The target is the tRNA-binding domain of the phenylalanine--tRNA ligase beta subunit from Neisseria meningitidis serogroup A / serotype 4A.

Target sequence: APAFAGVVIAEVKSVEKHPDADRLNVTRVDVGTGELVQIVCGAPNVKAGIKVPCSLPGAVLPGNFKIKPTKMRGVVSNGMLCSTDELGLPDDGVNGLHILPEDAPVGTNIR

Starting minibinder sequence: GKEYRYSTVMRILMKLSAIKNSVSKKELRIAFLKMVSEEAKKLDKPKDAEDLIIDATELYKQYFENEDDEENN

The predicted pose of the binder on its target:
């Protein structure tokens, strides 16, 4: 059985600094639904144009950790952009988000 | 030096989630405080330690204490 569920391939469309947290960014992410999702992200390698694993509310990560909408220093976050560590995947050697191939199909489940 | 990383917060929360059904709410809070304290001690700058504690506590409450306000006694 997979170690996680509810994770899709997503493309980061914009990144802005969090107004009240130096280490956080507010991102707008395409998850394949036609509407962007706002996600607060603290990864050092986040930038517009990359494709990354995205856990949406209701996703289950290792440890039975169920993702839900949160608020971080006043800004709503409707998911989490993931590294290999958070998904229980082999280390990809990257400090931060797991970057997927440019041709990865946005909106597809990552099993 | 050692800096505050947001991934440290998520790692703490995921570890707590793995045990939350095996311990009481009080025991979970104690485990959270120990983990956050240990990680905060590793950081070189006092502001990084403060930011870690603030962010971790905010998410801990949202994931484990304030879920739905419908938790029964």
């Amino acid at each position: 059985a997979p170690a996680f569920a509810g994770v899709v391939i997503a493309e980061v469309k914009s990144v802005e600094k969090h107004p009240d947290a130096d280490r956080l960014n507010v991102t707008r992410v395409d998850v394949g639904t036609g509407e962007l999702v706002q996600i607060v992200c603290g990864a050092p390698n986040v930038k517009a144009g990359i494709k990354v694993p995205c856990s949406l509310p209701g996703a289950v990560l290792p440890g039975n950790f169920k993702i839900k909408p949160t608020k971080m220093r006043g800004v709503v976050s409707n998911g989490m952009l993931c590294s290999t560590d958070e998904l229980g995947l082999p280390d990809d050697g990257v400090n931060g988000l797991h970057i997927l191939p440019e041709d990865a199909p946005v909106g597809t489940n990552i099993r | 030096g050692k800096e505050y990383r947001y991934s440290t917060v998520m790692r703490i929360l995921m570890k707590l989630s793995a045990i939350k059904n095996s311990v009481s709410k009080k025991e979970l809070r104690i485990a959270f405080l120990k983990m956050v304290s240990e990680e905060a001690k590793k950081l070189d700058k006092p502001k990084d330690a403060e930011d870690l504690i603030i962010d971790a506590t905010e998410l801990y409450k949202q994931y484990f204490e304030n879920e739905d306000d419908e938790e029964n006694n």

Every structure, and every gain, loss or lack of change described here, was computed rather than measured.

The first mutant, Asp48Asn/Ile54Val, altered binder helix 3, where Asp48 formed a salt bridge with target Arg23 and Ile54 grazed target Arg73. Predicted affinity held steady, and the starting design remained the reference, the best design so far and the parent of the next mutant. Asn48 hydrogen-bonded to target Arg23, suggesting that a neutral partner sufficed there.

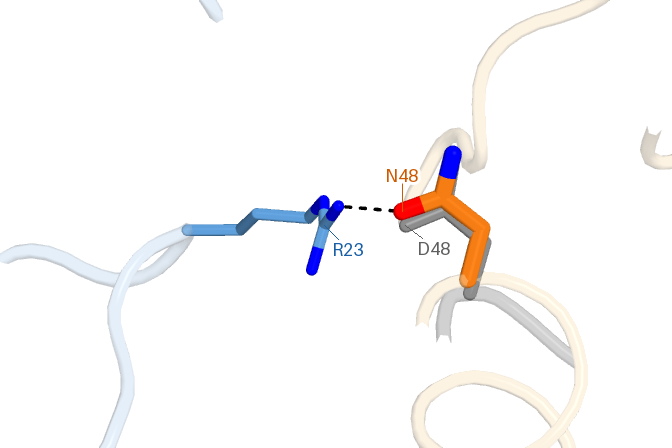
Asp48Asn is shown beside target Arg23, with the old side chain gray, the new one orange and the target blue. These views use one predicted model apiece and draw its polar contacts as dashes; some don't hold up in repeat predictions, and the text doesn't count them.

Asp48Ala/Glu58Asp changed the same bridging aspartate along with Glu58 in helix 3, which lay against target Met72 and hydrogen-bonded to the backbone of target Arg73. The modelled interface was about as good as before. Both shorter side chains made only glancing contacts, but binder Asp51 now packed against target Arg23, perhaps compensating.

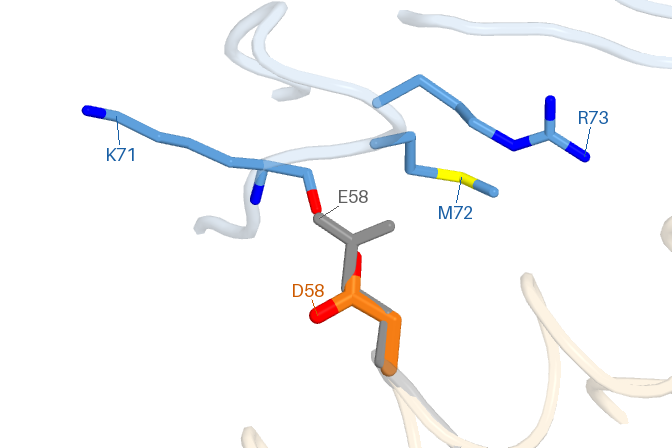
Glu58Asp is shown with target Lys71, Met72 and Arg73.

Ala18Gln/Asp48Trp replaced Asp48 again, together with a helix 1 alanine that shared a backbone hydrogen bond with target Gly63. There was little change in predicted affinity. Gln18 rested on target Gly63 and Trp48 on target Arg23, which gained a salt bridge from binder Glu3. Position 48 seemed to tolerate very different side chains.

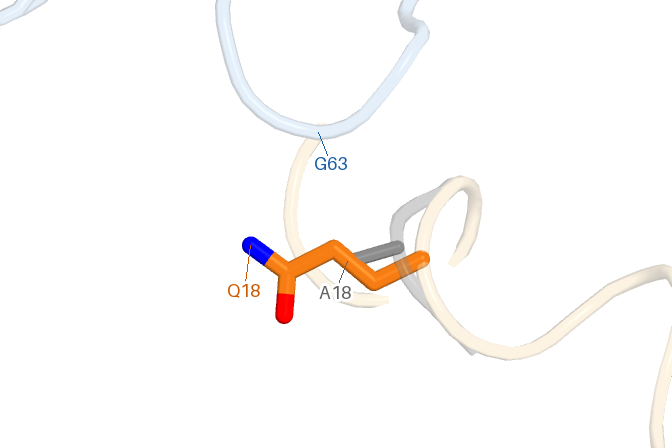
Ala18Gln is shown with target Gly63.

Glu58Lys/Gln62Ile paired a charge reversal beside target Met72 and Arg73 with a mutation of Gln62 in helix 3, which touched target Thr70 and made backbone-mediated hydrogen bonds with target Lys68 and Lys71. The modelled interface deteriorated. Lys58 only brushed target Lys71, and Ile62 kept just the packing, so the lost hydrogen bonds were a plausible cause.

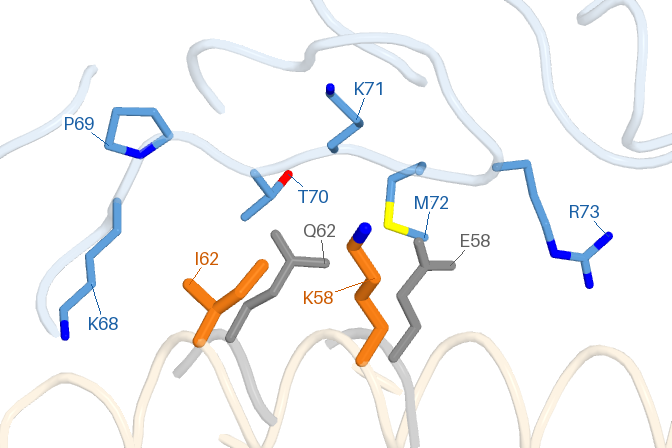
Glu58Lys/Gln62Ile is shown along target Lys68 through Arg73.

In Ser7Gln/Asp55Phe, the original helix 1 serine grazed target Glu86, while the helix 3 aspartate touched target Met72 and paired with target Arg73. Predicted affinity was essentially unchanged. Gln7 hydrogen-bonded to target Ser83 and Phe55 covered target Leu24 and Met72, possibly offsetting the loss of the salt bridges from binder Asp51 and Asp55 to target Arg73.

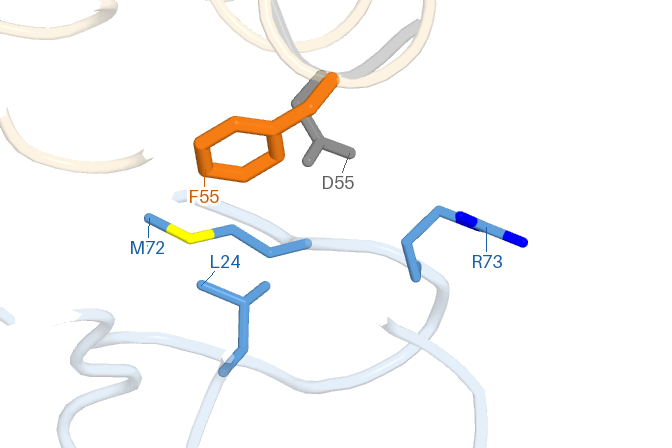
Asp55Phe is shown with target Leu24, Met72 and Arg73.

Ser7Lys/Lys20Arg changed that serine near target Glu86 and a helix 1 lysine with no lasting target contact. Predicted affinity increased, making this mutant the reference. The contacts did not explain why: Lys7 still only grazed target Glu86, and Arg20 remained free. Attraction between Lys7 and the acidic target pair Asp85 and Glu86 was one possibility.

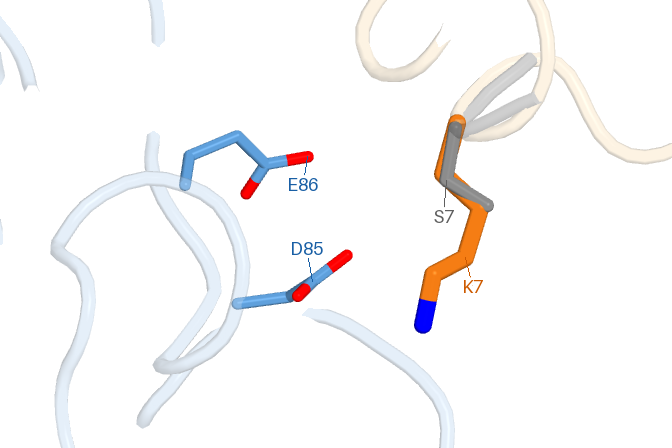
Ser7Lys is shown with target Asp85 and Glu86.

Tyr4Asp/Tyr63Trp replaced a loop tyrosine that contacted target Arg23 and a helix 3 tyrosine that lay against target Phe65, Lys68 and Thr70, hydrogen-bonding to the Lys68 backbone. Against the new reference, the modelled interface deteriorated. Asp4 met target Gly42 and Ala43, while Trp63 bonded to the backbone of target Lys66 instead. Binder Tyr6 left target Leu24 and binder Asp51 lost its bridge to target Arg23, losses that may have outweighed the gains.

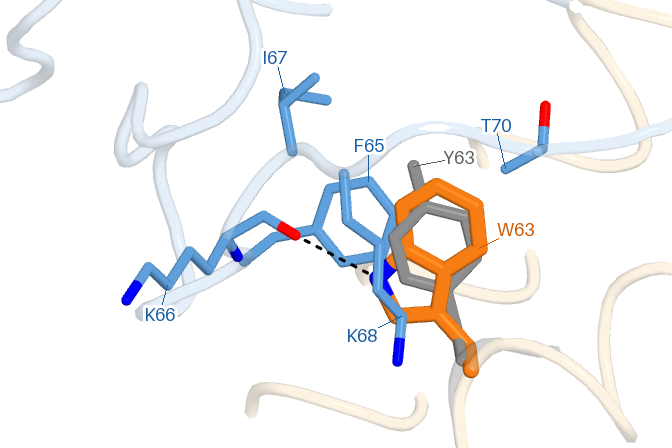
Tyr63Trp is shown with target Phe65, Lys66, Ile67, Lys68 and Thr70.

Leu13Phe/Asn66Ile altered a helix 1 leucine resting on target Phe65 and a loop asparagine skimming target Lys68. Predicted affinity decreased. Both replacements kept those contacts, but binder Tyr6 again left target Leu24. The bulkier Phe13 may have disturbed the seating of the helix.

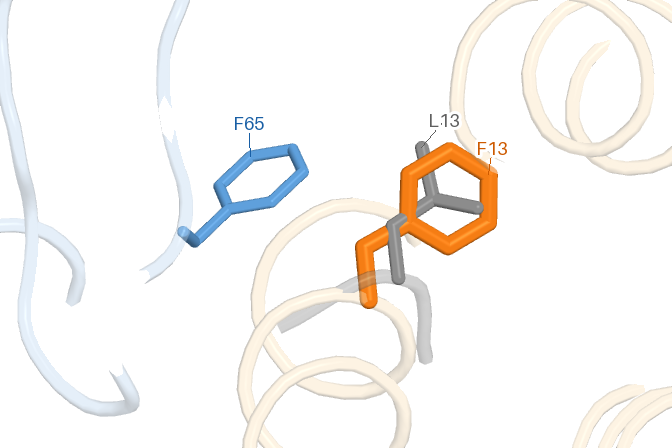
Leu13Phe is shown with target Phe65.

Both mutations of Arg5Tyr/Ser17Thr fell in helix 1. Arg5 had hydrogen-bonded to target Asn95, while Ser17 touched target Phe65 and bonded to the backbone of target Gly63 and Asn64. The result was a decrease in predicted affinity. The binder shifted, with Tyr5 against target Arg23 and Leu24, and Thr17 retained only its packing. Threonine also has a hydroxyl, but its extra methyl may have spoiled the bonding geometry.

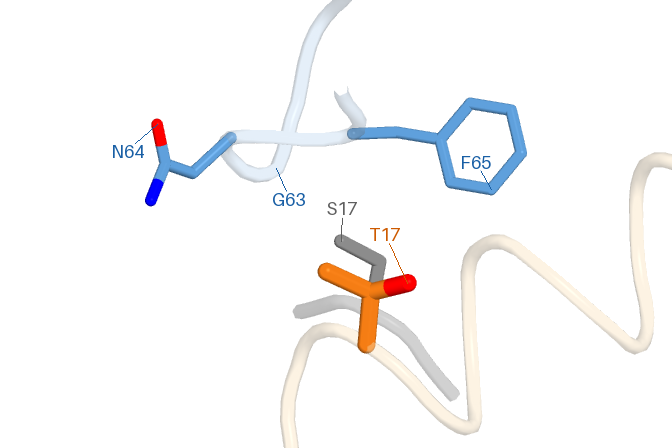
Ser17Thr is shown with target Gly63, Asn64 and Phe65.

Ser17Gln/Asp48Val exchanged the same backbone-binding serine and the aspartate paired with target Arg23. Here the modelled interface deteriorated. Val48 packed against that arginine and Gln17 still bonded to target Asn64, but neither Gln17 nor binder Ala18 bonded to target Gly63. Given the earlier tolerance at position 48, the longer glutamine was the likelier cause.

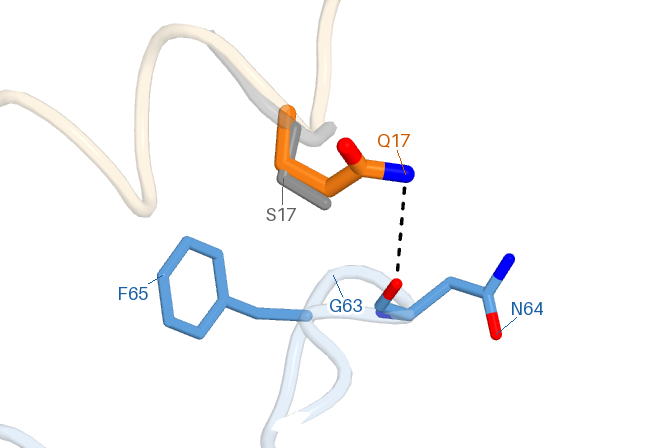
Ser17Gln is shown with target Gly63, Asn64 and Phe65.

Ser17Met/Leu59Ala combined another replacement of that serine with one of Leu59, which sat in helix 3 against target Thr70 and Met72. Predicted affinity decreased. Met17 touched target Phe65 without hydrogen bonding, and Ala59 made no lasting contact. Either the missing hydroxyl or the missing hydrophobic bulk could have been responsible.

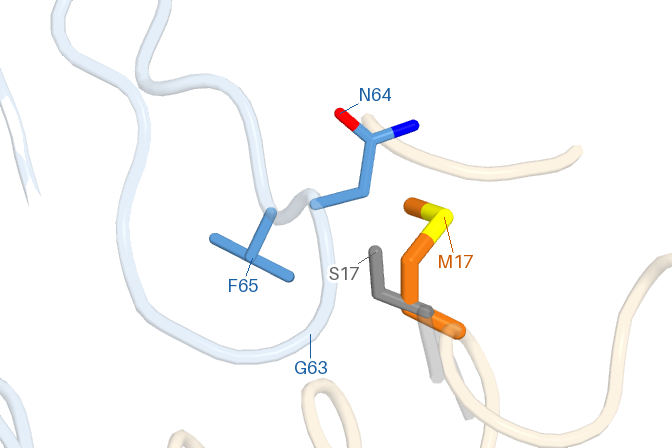
Ser17Met is shown with target Gly63, Asn64 and Phe65.

Arg5Ser/Gln62Glu changed the arginine bonded to target Asn95 and the glutamine engaging target Lys68, Thr70 and Lys71. With this pair, the modelled interface deteriorated. Glu62 preserved the glutamine's contacts, whereas Ser5 lost touch with the target. That pointed toward position 5, although placing a new negative charge at the interface could also have been costly.

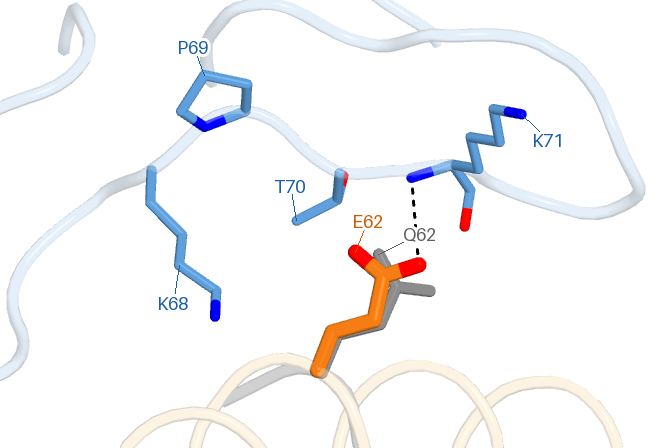
Gln62Glu is shown with target Lys68, Pro69, Thr70 and Lys71.

Tyr4Ala/Tyr6Met replaced the loop tyrosine on target Arg23 and the helix 1 tyrosine against target Leu24, Gly42 and Met72. The modelled interface improved, and both mutations joined Ser7Lys/Lys20Arg in the reference. Met6 kept the tyrosine's partners, while Ala4 skimmed target Gly42 and Pro44. Binder Arg5 left target Asn95 to lie against target Leu24 and bond to the backbone of target Asp22. Removing the rings may have let this end settle more comfortably, though neither mutation was tested alone.

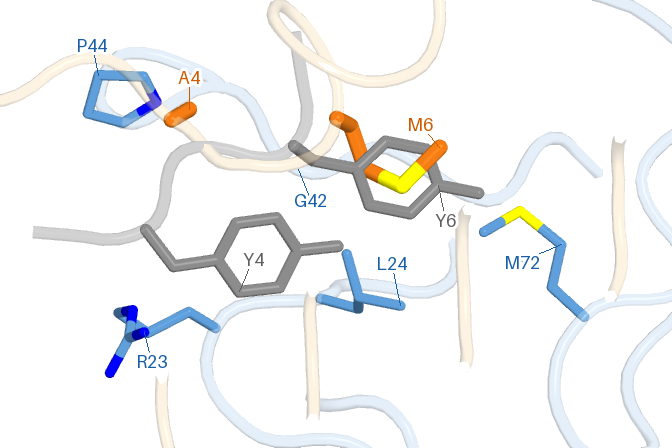
Tyr4Ala/Tyr6Met is shown with target Arg23, Leu24, Gly42, Pro44 and Met72.

Arg5Lys/Lys7Ala altered that repositioned arginine and Lys7, which in the current reference formed a salt bridge with target Asp85. Predicted affinity decreased. Ala7 could not form the bridge, and Lys5 lost target Asp22 and Leu24 while staying near the positive target Arg23. Lysine thus appeared to keep arginine's repulsion without its compensating contacts.

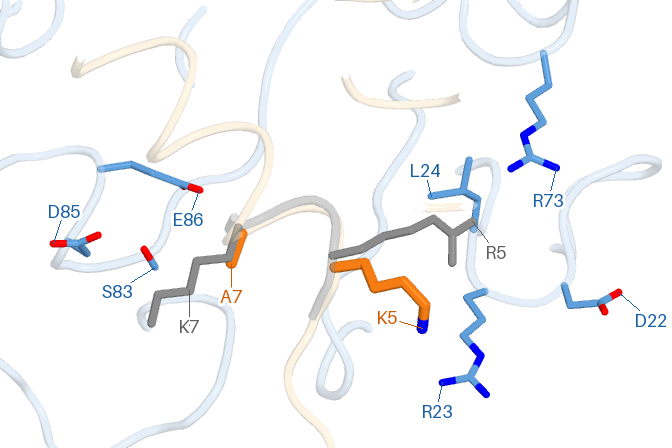
Arg5Lys/Lys7Ala is shown with target Asp22, Arg23, Leu24, Asp85 and Glu86.

Met14Lys/Gln62Tyr replaced a helix 1 methionine nestled against target Pro62, Phe65 and Glu86, plus the glutamine bonded to target Lys68 and Lys71. The modelled interface deteriorated sharply. Lys14 left target Pro62 and bonded to the backbone of target Asp85 and Glu86, binder Lys7 lost its salt bridge, and Tyr62 packed without hydrogen bonds. Putting a charge into a largely hydrophobic contact probably compounded those losses.

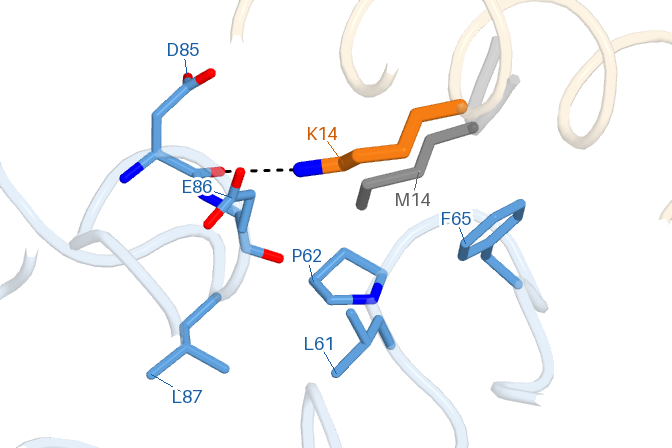
Met14Lys is shown with target Leu61, Pro62, Phe65, Asp85, Glu86 and Leu87.

Asp55Trp/Gln62Thr changed the same glutamine and an aspartate paired with target Arg73. A large decrease in predicted affinity followed. Thr62 made only faint contacts, while Trp55 spread over target Arg23, Leu24 and Met72, and binder Arg5 lost target Asp22 and Leu24. Since phenylalanine had been tolerated at position 55 in an earlier background, crowding by tryptophan or the loss of Gln62 seemed likelier causes than the missing charge.

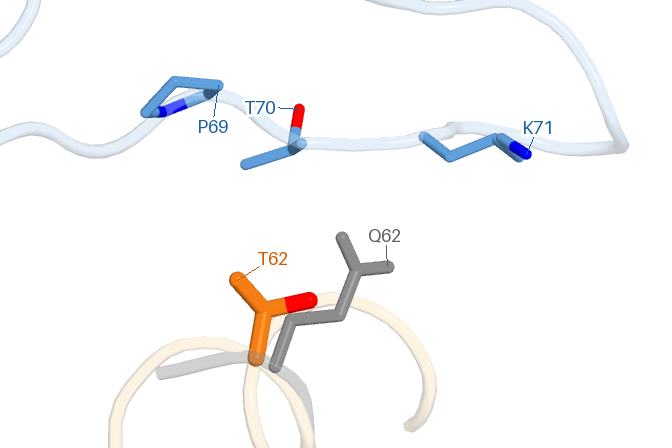
Gln62Thr is shown with target Pro69, Thr70 and Lys71.

Met6Gln/Ala18Ser altered the methionine against target Leu24, Gly42 and Met72 and the alanine bonded to target Gly63. The modelled interface deteriorated. Gln6 bonded to the backbone of target Gly42, Ala43 and Leu81 but gave up the leucine and methionine contacts, and Ser18 lost the backbone bond. New hydrogen bonds must repay the cost of shedding water, and these may not have done so.

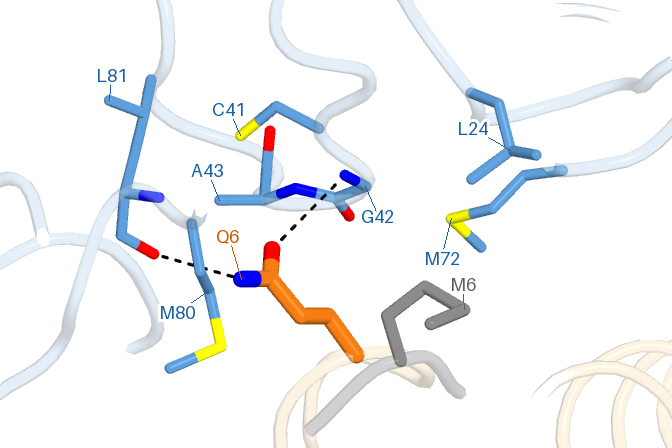
Met6Gln is shown with target Leu24, Gly42, Ala43, Met72 and Leu81.

Lys7Tyr/Lys47Gln replaced lysines in helices 1 and 3 that formed salt bridges with target Asp85 and Asp22, respectively. Predicted affinity decreased. Tyr7 touched target Ala43, Ser83, Glu86 and Gly96 and bonded to the backbone of target Leu97, while Gln47 had no stable partner. Even with a new bridge from binder Lys2 to target Asp91, the gains apparently did not replace the lost charge pairs.

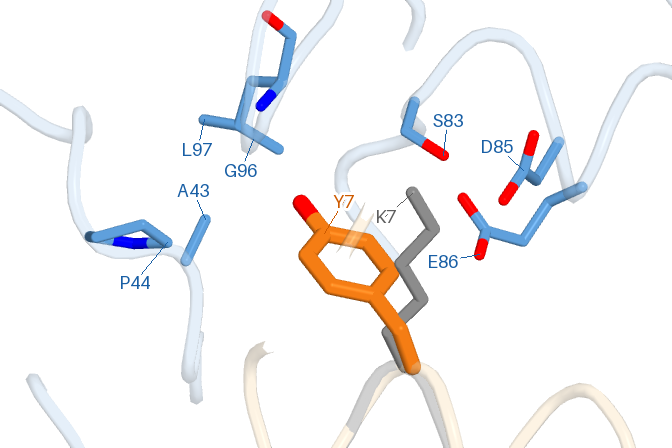
Lys7Tyr is shown with target Ala43, Ser83, Asp85, Glu86, Gly96 and Leu97.

The best design overall was Tyr4Ala/Tyr6Met/Ser7Lys/Lys20Arg, with a confidently modelled interface that was greatly improved over the start.

Final sequence: GKEARMKTVMRILMKLSAIRNSVSKKELRIAFLKMVSEEAKKLDKPKDAEDLIIDATELYKQYFENEDDEENN

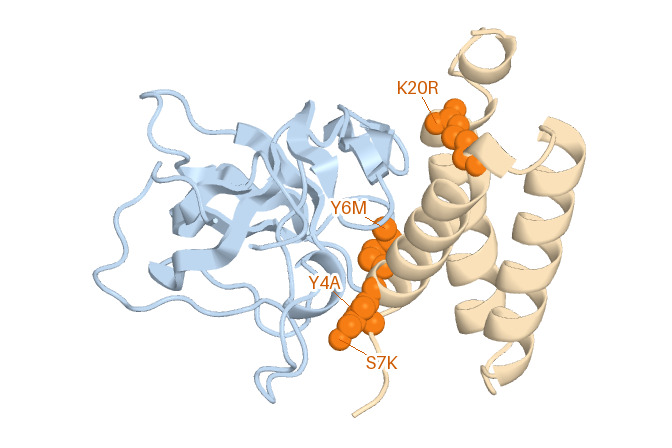
The whole complex is shown with the target pale blue, the binder pale orange and the Tyr4Ala/Tyr6Met/Ser7Lys/Lys20Arg side chains as orange spheres.

The predictions favored a hydrophobic face on binder helix 1: Met6 against target Leu24 and Met72, preceded by a small residue at position 4, and Met10, Leu13 and Met14 around target Phe65. In helix 3, Leu59 and Tyr63 extended that packing around target Thr70. They also favored hydrogen bonds to the target backbone from a small Ser17, the Ala18 backbone and Gln62, with binder Arg5 reaching target Asp22 and Leu24, and lysines at positions 7 and 47 facing target aspartates. Binder position 48 was permissive.

Because mutations came in pairs, these individual preferences remained inferences. The predictions argued against enlarging binder residues 13, 17 or 63, putting polar or charged side chains at 6 or 14, trimming Leu59, or replacing Arg5 or Gln62. Many mutants with lower predicted affinity had also lost packing against target Leu24, even through distant mutations, which marked it as a contact worth preserving.